Q: The target is a PilZ domain-containing protein from Leptospira.

Target sequence: MSGSPDKQPRSHRYHPGVYADYIIQIEFGLITLHAKIGNISETGICLILNGEDLNMTESVYGSVIEKKSGKRIEFEGDIIWVGEETIDDKIRFVYGLKFREPLILTESLVLINLSLQDP

Starting nanobody: QVQLVESGGGLVQAGDSLTLSCAASGRTSSTLAMGWFRQHPGKEREFVASIIWSNGSTYYADSVKGRFTISRDDVKNMVYLQMNSLKPEDTAVYYCAAGKYWYKDLTEDDVDYWGQGTQVTVSS

Predicted starting complex, target first:
Amino acid sequence: MSGSPDKQPRSHRYHPGVYADYIIQIEFGLITLHAKIGNISETGICLILNGEDLNMTESVYGSVIEKKSGKRIEFEGDIIWVGEETIDDKIRFVYGLKFREPLILTESLVLINLSLQDP
Amino acid sequence: QVQLVESGGGLVQAGDSLTLSCAASGRTSSTLAMGWFRQHPGKEREFVASIIWSNGSTYYADSVKGRFTISRDDVKNMVYLQMNSLKPEDTAVYYCAAGKYWYKDLTEDDVDYWGQGTQVTVSS
């Protein structure tokens, strides 16, 4: 790793099952894309998409949405890395985003993240 | 194992063109990004150009934009660097590079596989 905080190897760990109550909506021109959370923190998110739909040179605008309540957190971020991974036996495209402004995560997201840190 | 073998280097005059080739044996889908770095005498390797294999998107260092073109041949597992309007400042050892991830601010520490390098010398 180059030592830059923006190139975090841990952002490549993917836990889509524990975030199943959440979905991501991304506004891309006239199209709304949906993504799953691979991981999330106050400073960034790993998005899991079926295709290579995002433009690497433009800011990404979207929302983190809790499915049951409809609660949403809006974000703007820049893509800092992209990869192709096999997740749940399907090829997926994963994007690491750095948020322009830190997010205040919901209590349920904080609790999910704490459960991932326990040994 | 991914193995990268460069070819096409040599001695040329300023203003000439040259095409570098990189044969990428053993490449898999988990090697999303490929590209070129170069190393000037006494310096660290610097980014030149990259390509995202799956969609063909290309990225260039500012010093080569408009003069260099990276491309790929998916069938032959080849990556090319077309270098036009060469300058003495382009003199370097050029390395083919590959990695699992594409990074916006790619550095040599982000590269997973390196070729042996091919010398390009541009005389004035």

A: All structures and binding effects discussed here are computed rather than measured.

Q: Numbering sequentially along each chain, the binder's Y59 in CDR2 rests against the target's M56. Is the Y59I variant expected to bind less well than the starting design, our initial template?

A: Yes, weaker binding is predicted. I59 only grazes M56, probably because the shorter, branched side chain cannot cover the methionine as a flat ring does.

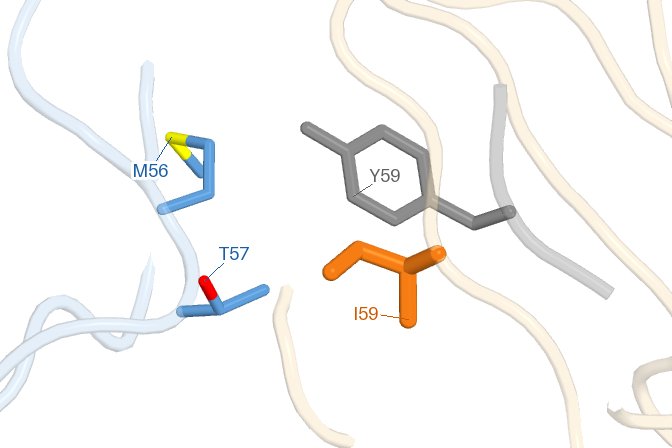
Y59I beside target M56 and T57, with the old side chain gray, the new one orange and target residues blue. The close-ups each come from a single predicted structure, whose polar contacts are dashed; only those that persist from model to model count as bonds in the text.

Q: The binder's S54, also in CDR2, hydrogen-bonds to the target's E52. Does S54K undermine what the template does well?

A: No, it is predicted to build on it, and becomes the template. K54 forms a salt bridge with target E84 and lies against F93, while binder D109 pairs with target K7. Lysine plausibly suits this spot by offering a positive tip to an acid and a hydrocarbon stem to a ring.

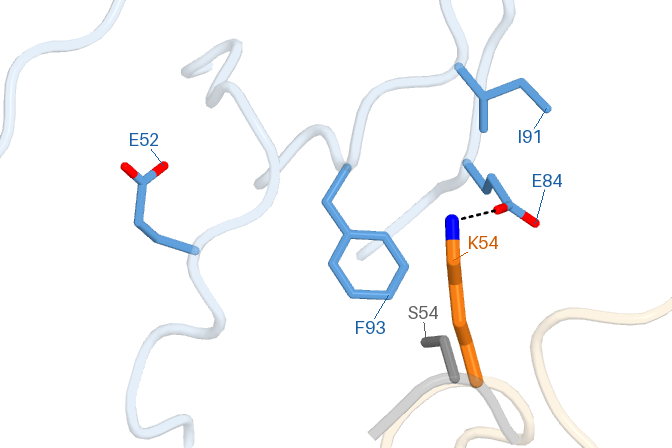
S54K with target E52, E84 and F93.

Q: In CDR3, the binder's Y101 contacts target H12, W81 and G83 and hydrogen-bonds to E85. In deciding which designs to keep, should we expect Y101L to bind worse than the template?

A: Yes, far worse. The prediction yields no reliable binding arrangement, so there are no new contacts to interpret. Leucine lacks both the ring and the hydroxyl, and either loss could matter.

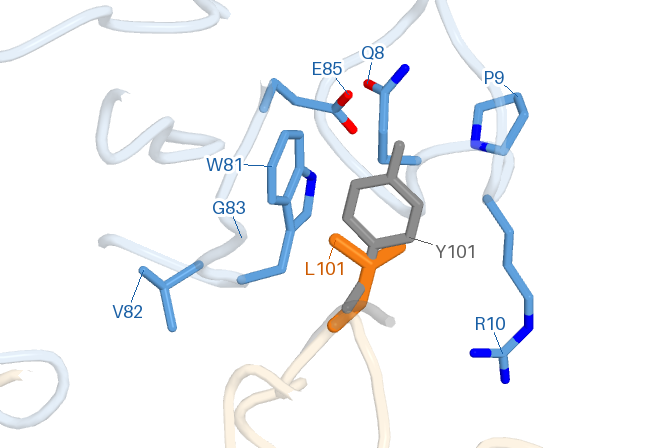
Y101L with target W81, G83 and E85.

Q: How does Y101I, replacing that same tyrosine, alter recognition of the target?

A: Predicted recognition worsens. I101 keeps only the contact with W81, and the binder shifts. Its K100 loses a salt bridge to target E85, and its Y103 lets go of R10 and H12. Both replacements suggest that hydrophobicity alone is insufficient here, and that tyrosine helps position the loop.

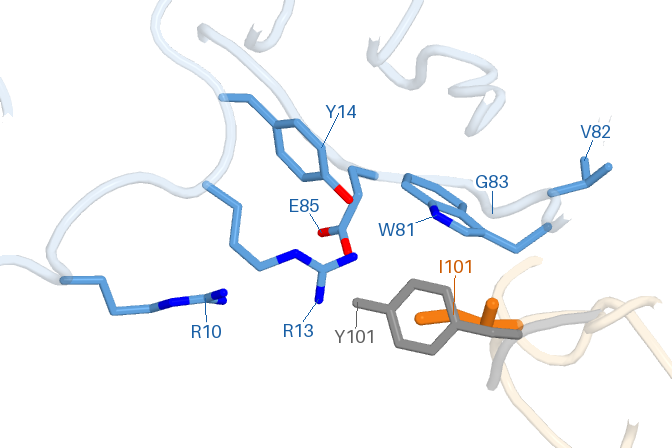
Y101I with target W81, G83 and E85.

Q: The binder's D110, in CDR3, forms a salt bridge with target R10 in the template. Is D110W predicted to bind less well?

A: Yes, much weaker binding is predicted. W110 just brushes target Q8 and the binder moves, with its W102 losing contact with target W81 and its Y103 losing a hydrogen bond to H12. The bulky indole may be hard to accommodate without disturbing the rest of CDR3.

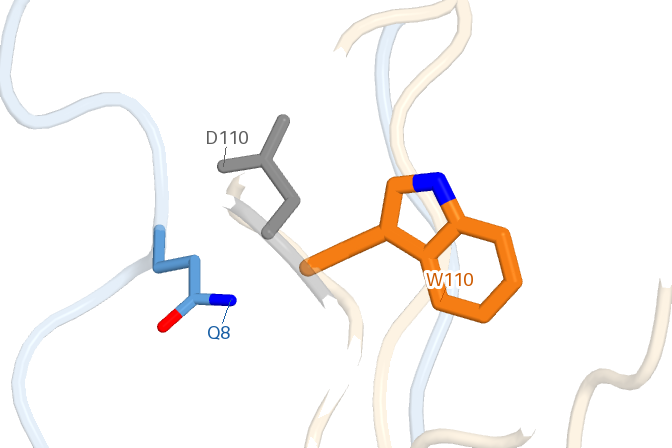
D110W near target Q8, with the old binder laid onto the new pose.

Q: The binder's N55, in CDR2, sits against target D53. Does N55W undermine the template's hold?

A: No, it is predicted to strengthen it, and the template is now S54K/N55W. W55 nestles among target G51, E52, D53, M56, V82, F93 and Y95 and hydrogen-bonds to the G51 backbone, although the salt bridge from binder D109 to K7 goes. The indole appears to fill a partly hydrophobic hollow that asparagine left open, while supplying an NH for the polar rim.

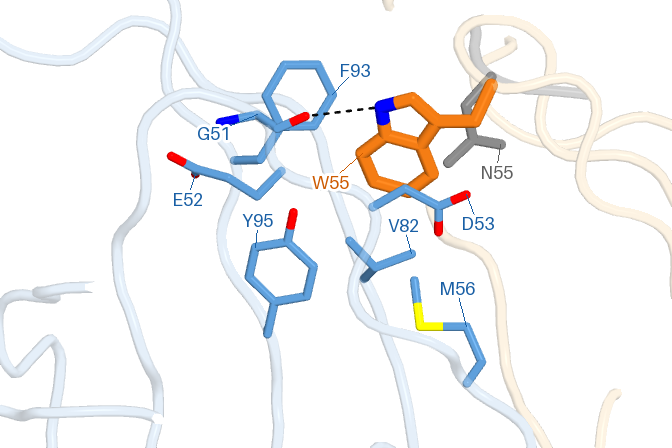
N55W among target G51, M56, V82, F93 and Y95.

Q: In CDR1, the binder's L32 lies against target V82, G83, E84 and F93. Should L32K be expected to bind worse than the template?

A: Yes, it is predicted to do worse. K32 makes salt bridges with target E52 and E84 but gives up V82. Nearby, binder W55 loses E52 and V82, and K54 loses F93. The new charge pairs apparently fail to repay the disturbed packing, particularly as charged groups must shed water to meet.

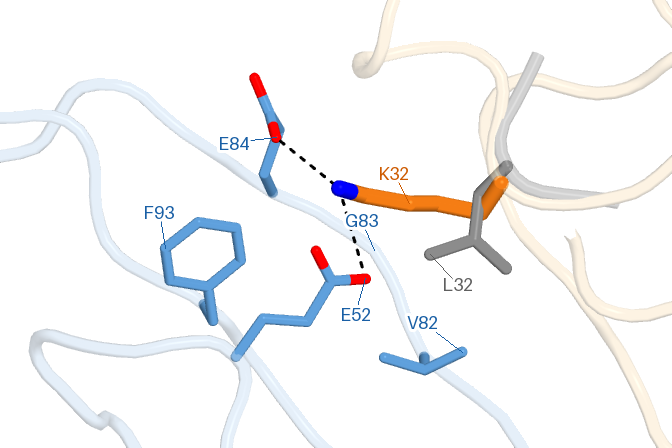
L32K with target E52, V82, E84 and F93, the old binder laid onto the new pose.

Q: The binder's D110 still pairs with target R10. How does D110H alter recognition?

A: Predicted recognition improves, making S54K/N55W/D110H the template. H110 has no persistent contact with the target. Binder Y101 and Y103 settle against target P9 and leave H12 and R10 respectively, while L32 leaves F93. These exchanges do not clearly explain the gain. The salt bridge seems dispensable, so tryptophan's size is the likelier cause of its earlier setback.

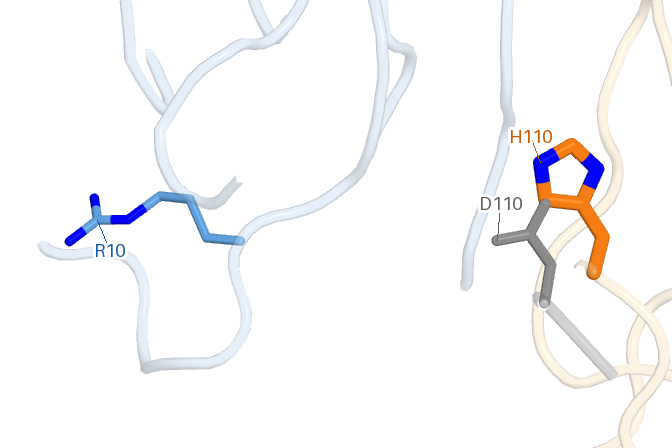
D110H with target R10.

Q: The binder's Y103, in CDR3, now lies against target P9 and W81. Would Y103V be expected to bind less well?

A: Yes, weaker binding is expected. V103 contacts target Q8 instead, as does binder H110. Valine is probably too short to span the proline and tryptophan, both good partners for an aromatic face.

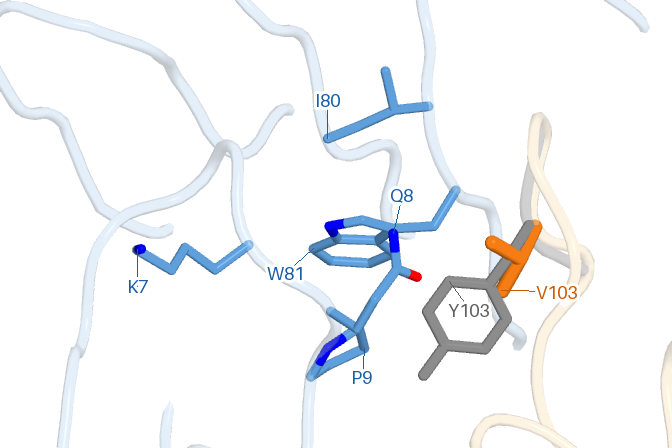
Y103V with target Q8, P9 and W81.

Q: Does Y59D, replacing the binder tyrosine that covers target M56, undermine the template?

A: Yes, it is predicted to undermine it. D59 makes no lasting contact with the target. A short, charged side chain is a poor partner for methionine, and as with isoleucine, the missing ring is the likely cost.

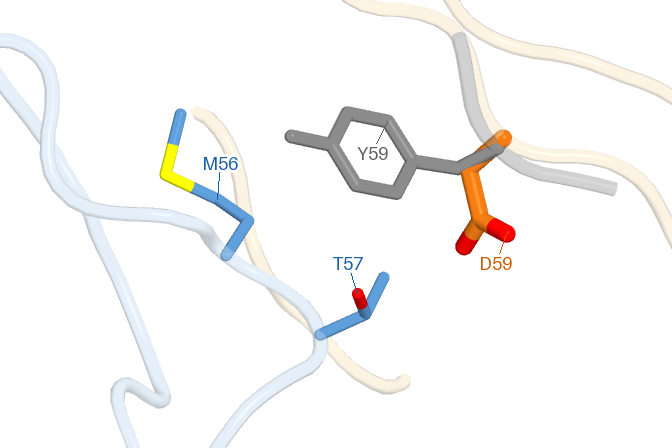
Y59D beside target M56 and T57.

Q: The binder's S29, in CDR1, only skims target E84. Should we expect S29A to bind worse?

A: No, it is predicted to do about the same, so the template keeps its serine. A29 skims E84 too, and binder Y101 picks up a contact with target V82. The hydroxyl seems to contribute little at this edge of the interface.

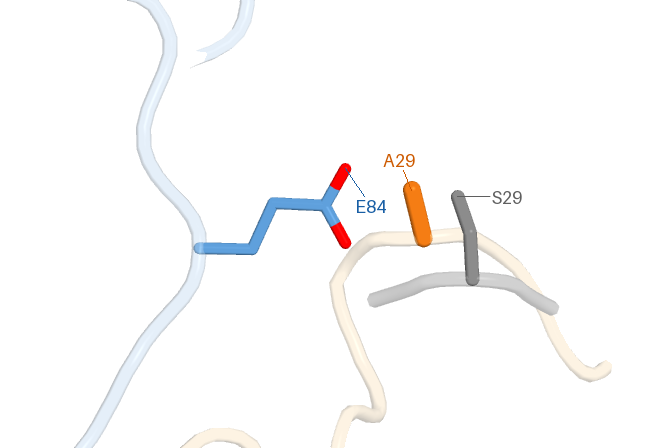
S29A near target E84.

Q: The binder's K104, in CDR3, rests on target I80, and their backbones are hydrogen-bonded. How does K104E alter recognition?

A: Predicted recognition worsens sharply, and no trustworthy complex emerges. The old contacts alone do not explain this, since glutamate could make the same backbone bond. One possibility is that reversing the charge brings repulsion from the target's nearby D78.

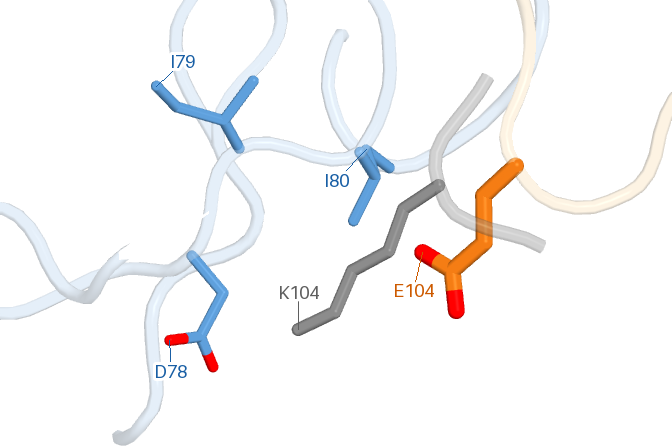
K104E with target D78, I79 and I80.

Q: Is Y59W, another replacement for the binder's ring on target M56, predicted to bind less well?

A: No, comparable binding is predicted, and the template is unchanged. W59 lies on M56 as tyrosine does. Taken with isoleucine and aspartate, this suggests that the methionine favors an aromatic face, with no evident reward for a larger one.

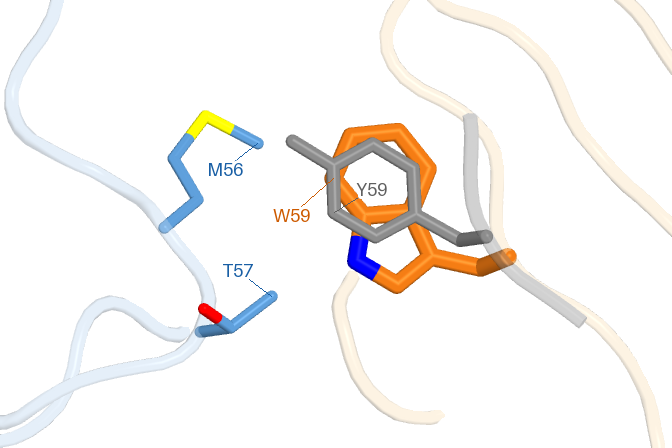
Y59W beside target M56 and T57.

Q: The binder's W55 occupies the hollow around target M56, V82, F93 and Y95 and bonds to the G51 backbone. Does W55L undermine that?

A: Yes, the prediction is that it does. L55 retains only F93, and a salt bridge gained between binder K54 and target E84 does not make up the difference. Leucine presumably fills too little of the space, and its side chain cannot donate the hydrogen bond.

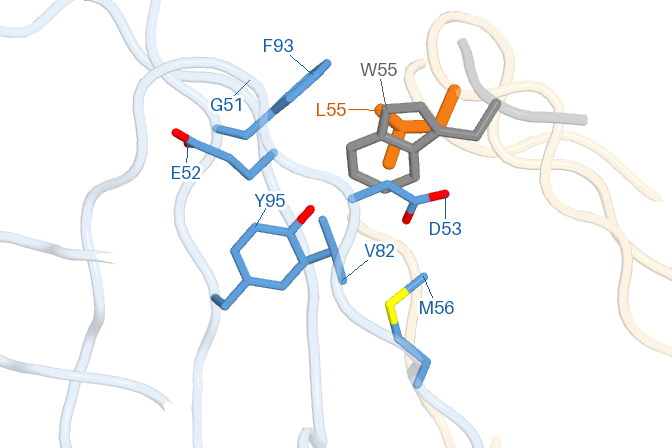
W55L among target G51, M56, V82, F93 and Y95.

Q: The binder's L32 currently touches target V82 and G83. Should L32I be expected to bind worse?

A: No, the prediction is about the same, so leucine stays. I32 keeps both contacts and adds F93. Binder S29 gains a hydrogen bond to target E84, while K100 loses its salt bridge to E85. Unlike lysine, a similarly sized hydrophobic residue seems to preserve the fit.

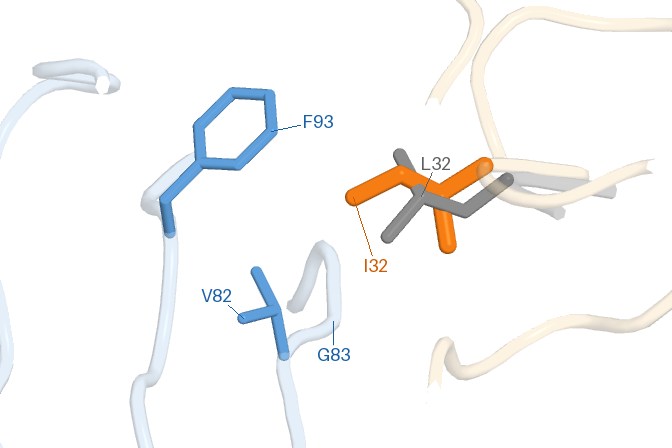
L32I with target V82, G83 and F93.

Q: How does Y103G, removing the binder side chain that meets target P9 and W81, alter recognition?

A: Predicted recognition becomes far worse, with no dependable placement of the binder. Glycine leaves nothing to cover those residues and may also loosen the loop between W102 and K104, which both bond to the target's backbone.

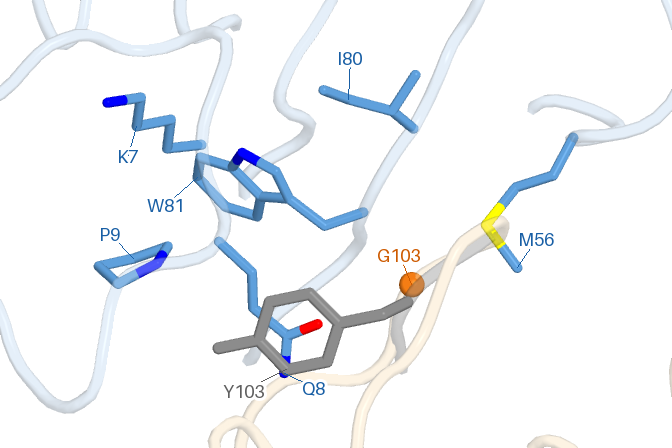
Y103G with target P9, I80 and W81.

Q: Would Y103Q, at the same site over P9 and W81, be expected to bind less well than the template?

A: Yes, much weaker binding is predicted. Q103 makes only glancing contact with target Q8, P9, I80 and W81, though binder H110 gains a hydrogen bond to Q8. Glutamine has some reach, but its flexible, polar chain is probably a poor substitute for a rigid ring.

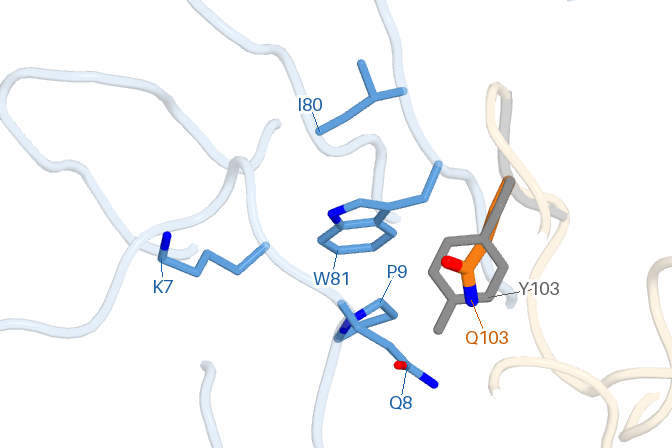
Y103Q with target Q8, P9, I80 and W81.

Q: Does Y103L undermine what the binder's tyrosine achieves against P9 and W81?

A: Yes, severely, according to the prediction, which finds no convincing way to seat the binder. Every replacement tried here lacks a ring and fares worse, so aromatic shape probably matters more than hydrophobicity alone. Why valine suffers less than leucine is unclear.

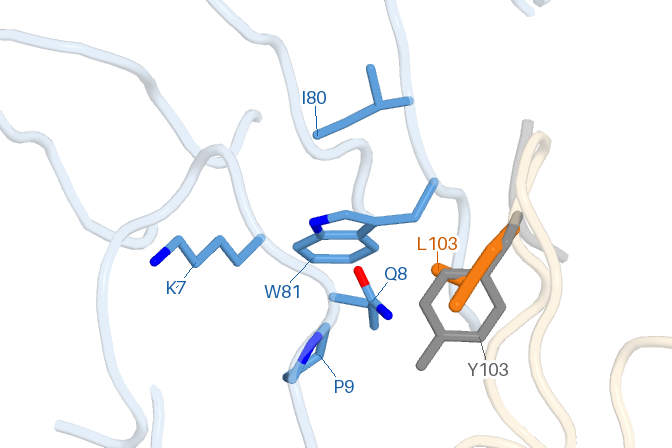
Y103L with target P9, I80 and W81.

Q: Which design comes out best overall?

A: The S54K/N55W/D110H variant, which is predicted to bind far better than the starting design and has a confidently modelled interface.

Its sequence: QVQLVESGGGLVQAGDSLTLSCAASGRTSSTLAMGWFRQHPGKEREFVASIIWKWGSTYYADSVKGRFTISRDDVKNMVYLQMNSLKPEDTAVYYCAAGKYWYKDLTEDHVDYWGQGTQVTVSS

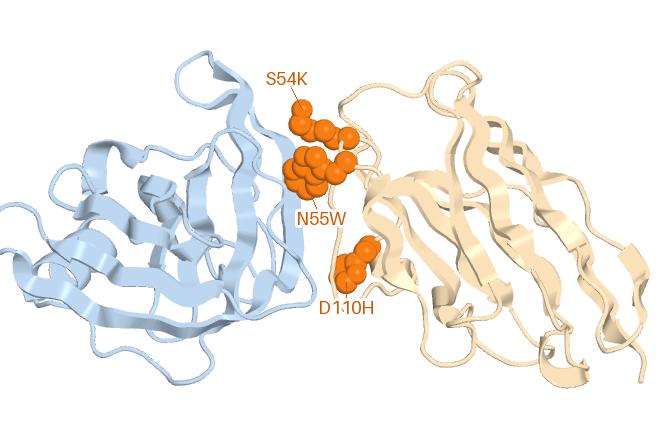
The whole final complex, with the target pale blue, the binder pale orange and the side chains that differ from the start as orange spheres.

Q: What does this target want from a binder?

A: The predictions favor a CDR3 that runs along the target strand from I80 to E85. Binder W102 and K104 make backbone hydrogen bonds to target V82 and I80, and K100 pairs with E85. Tyrosines at 101 and 103 cover target P9 and W81, with Y101 also bonding to E85.

In CDR2, they favor tryptophan at 55, filling the hollow by target V82, F93 and Y95 and bonding to G51, and an aromatic residue at 59 over M56. Lysine is preferred to serine at 54, where it rests on F93, although its salt bridge to E84 is absent from the final model. Leucine or isoleucine suits position 32, and serine or alanine serves at 29. Histidine is favored at 110, for reasons the contacts leave open.

The predictions argue against non-aromatic replacements at 55, 59, 101 and 103, and against lysine at 32, glutamate at 104 and tryptophan at 110. Overall, they favor well-fitted rings on the target's hydrophobic surfaces over extra salt bridges gained at the expense of that packing.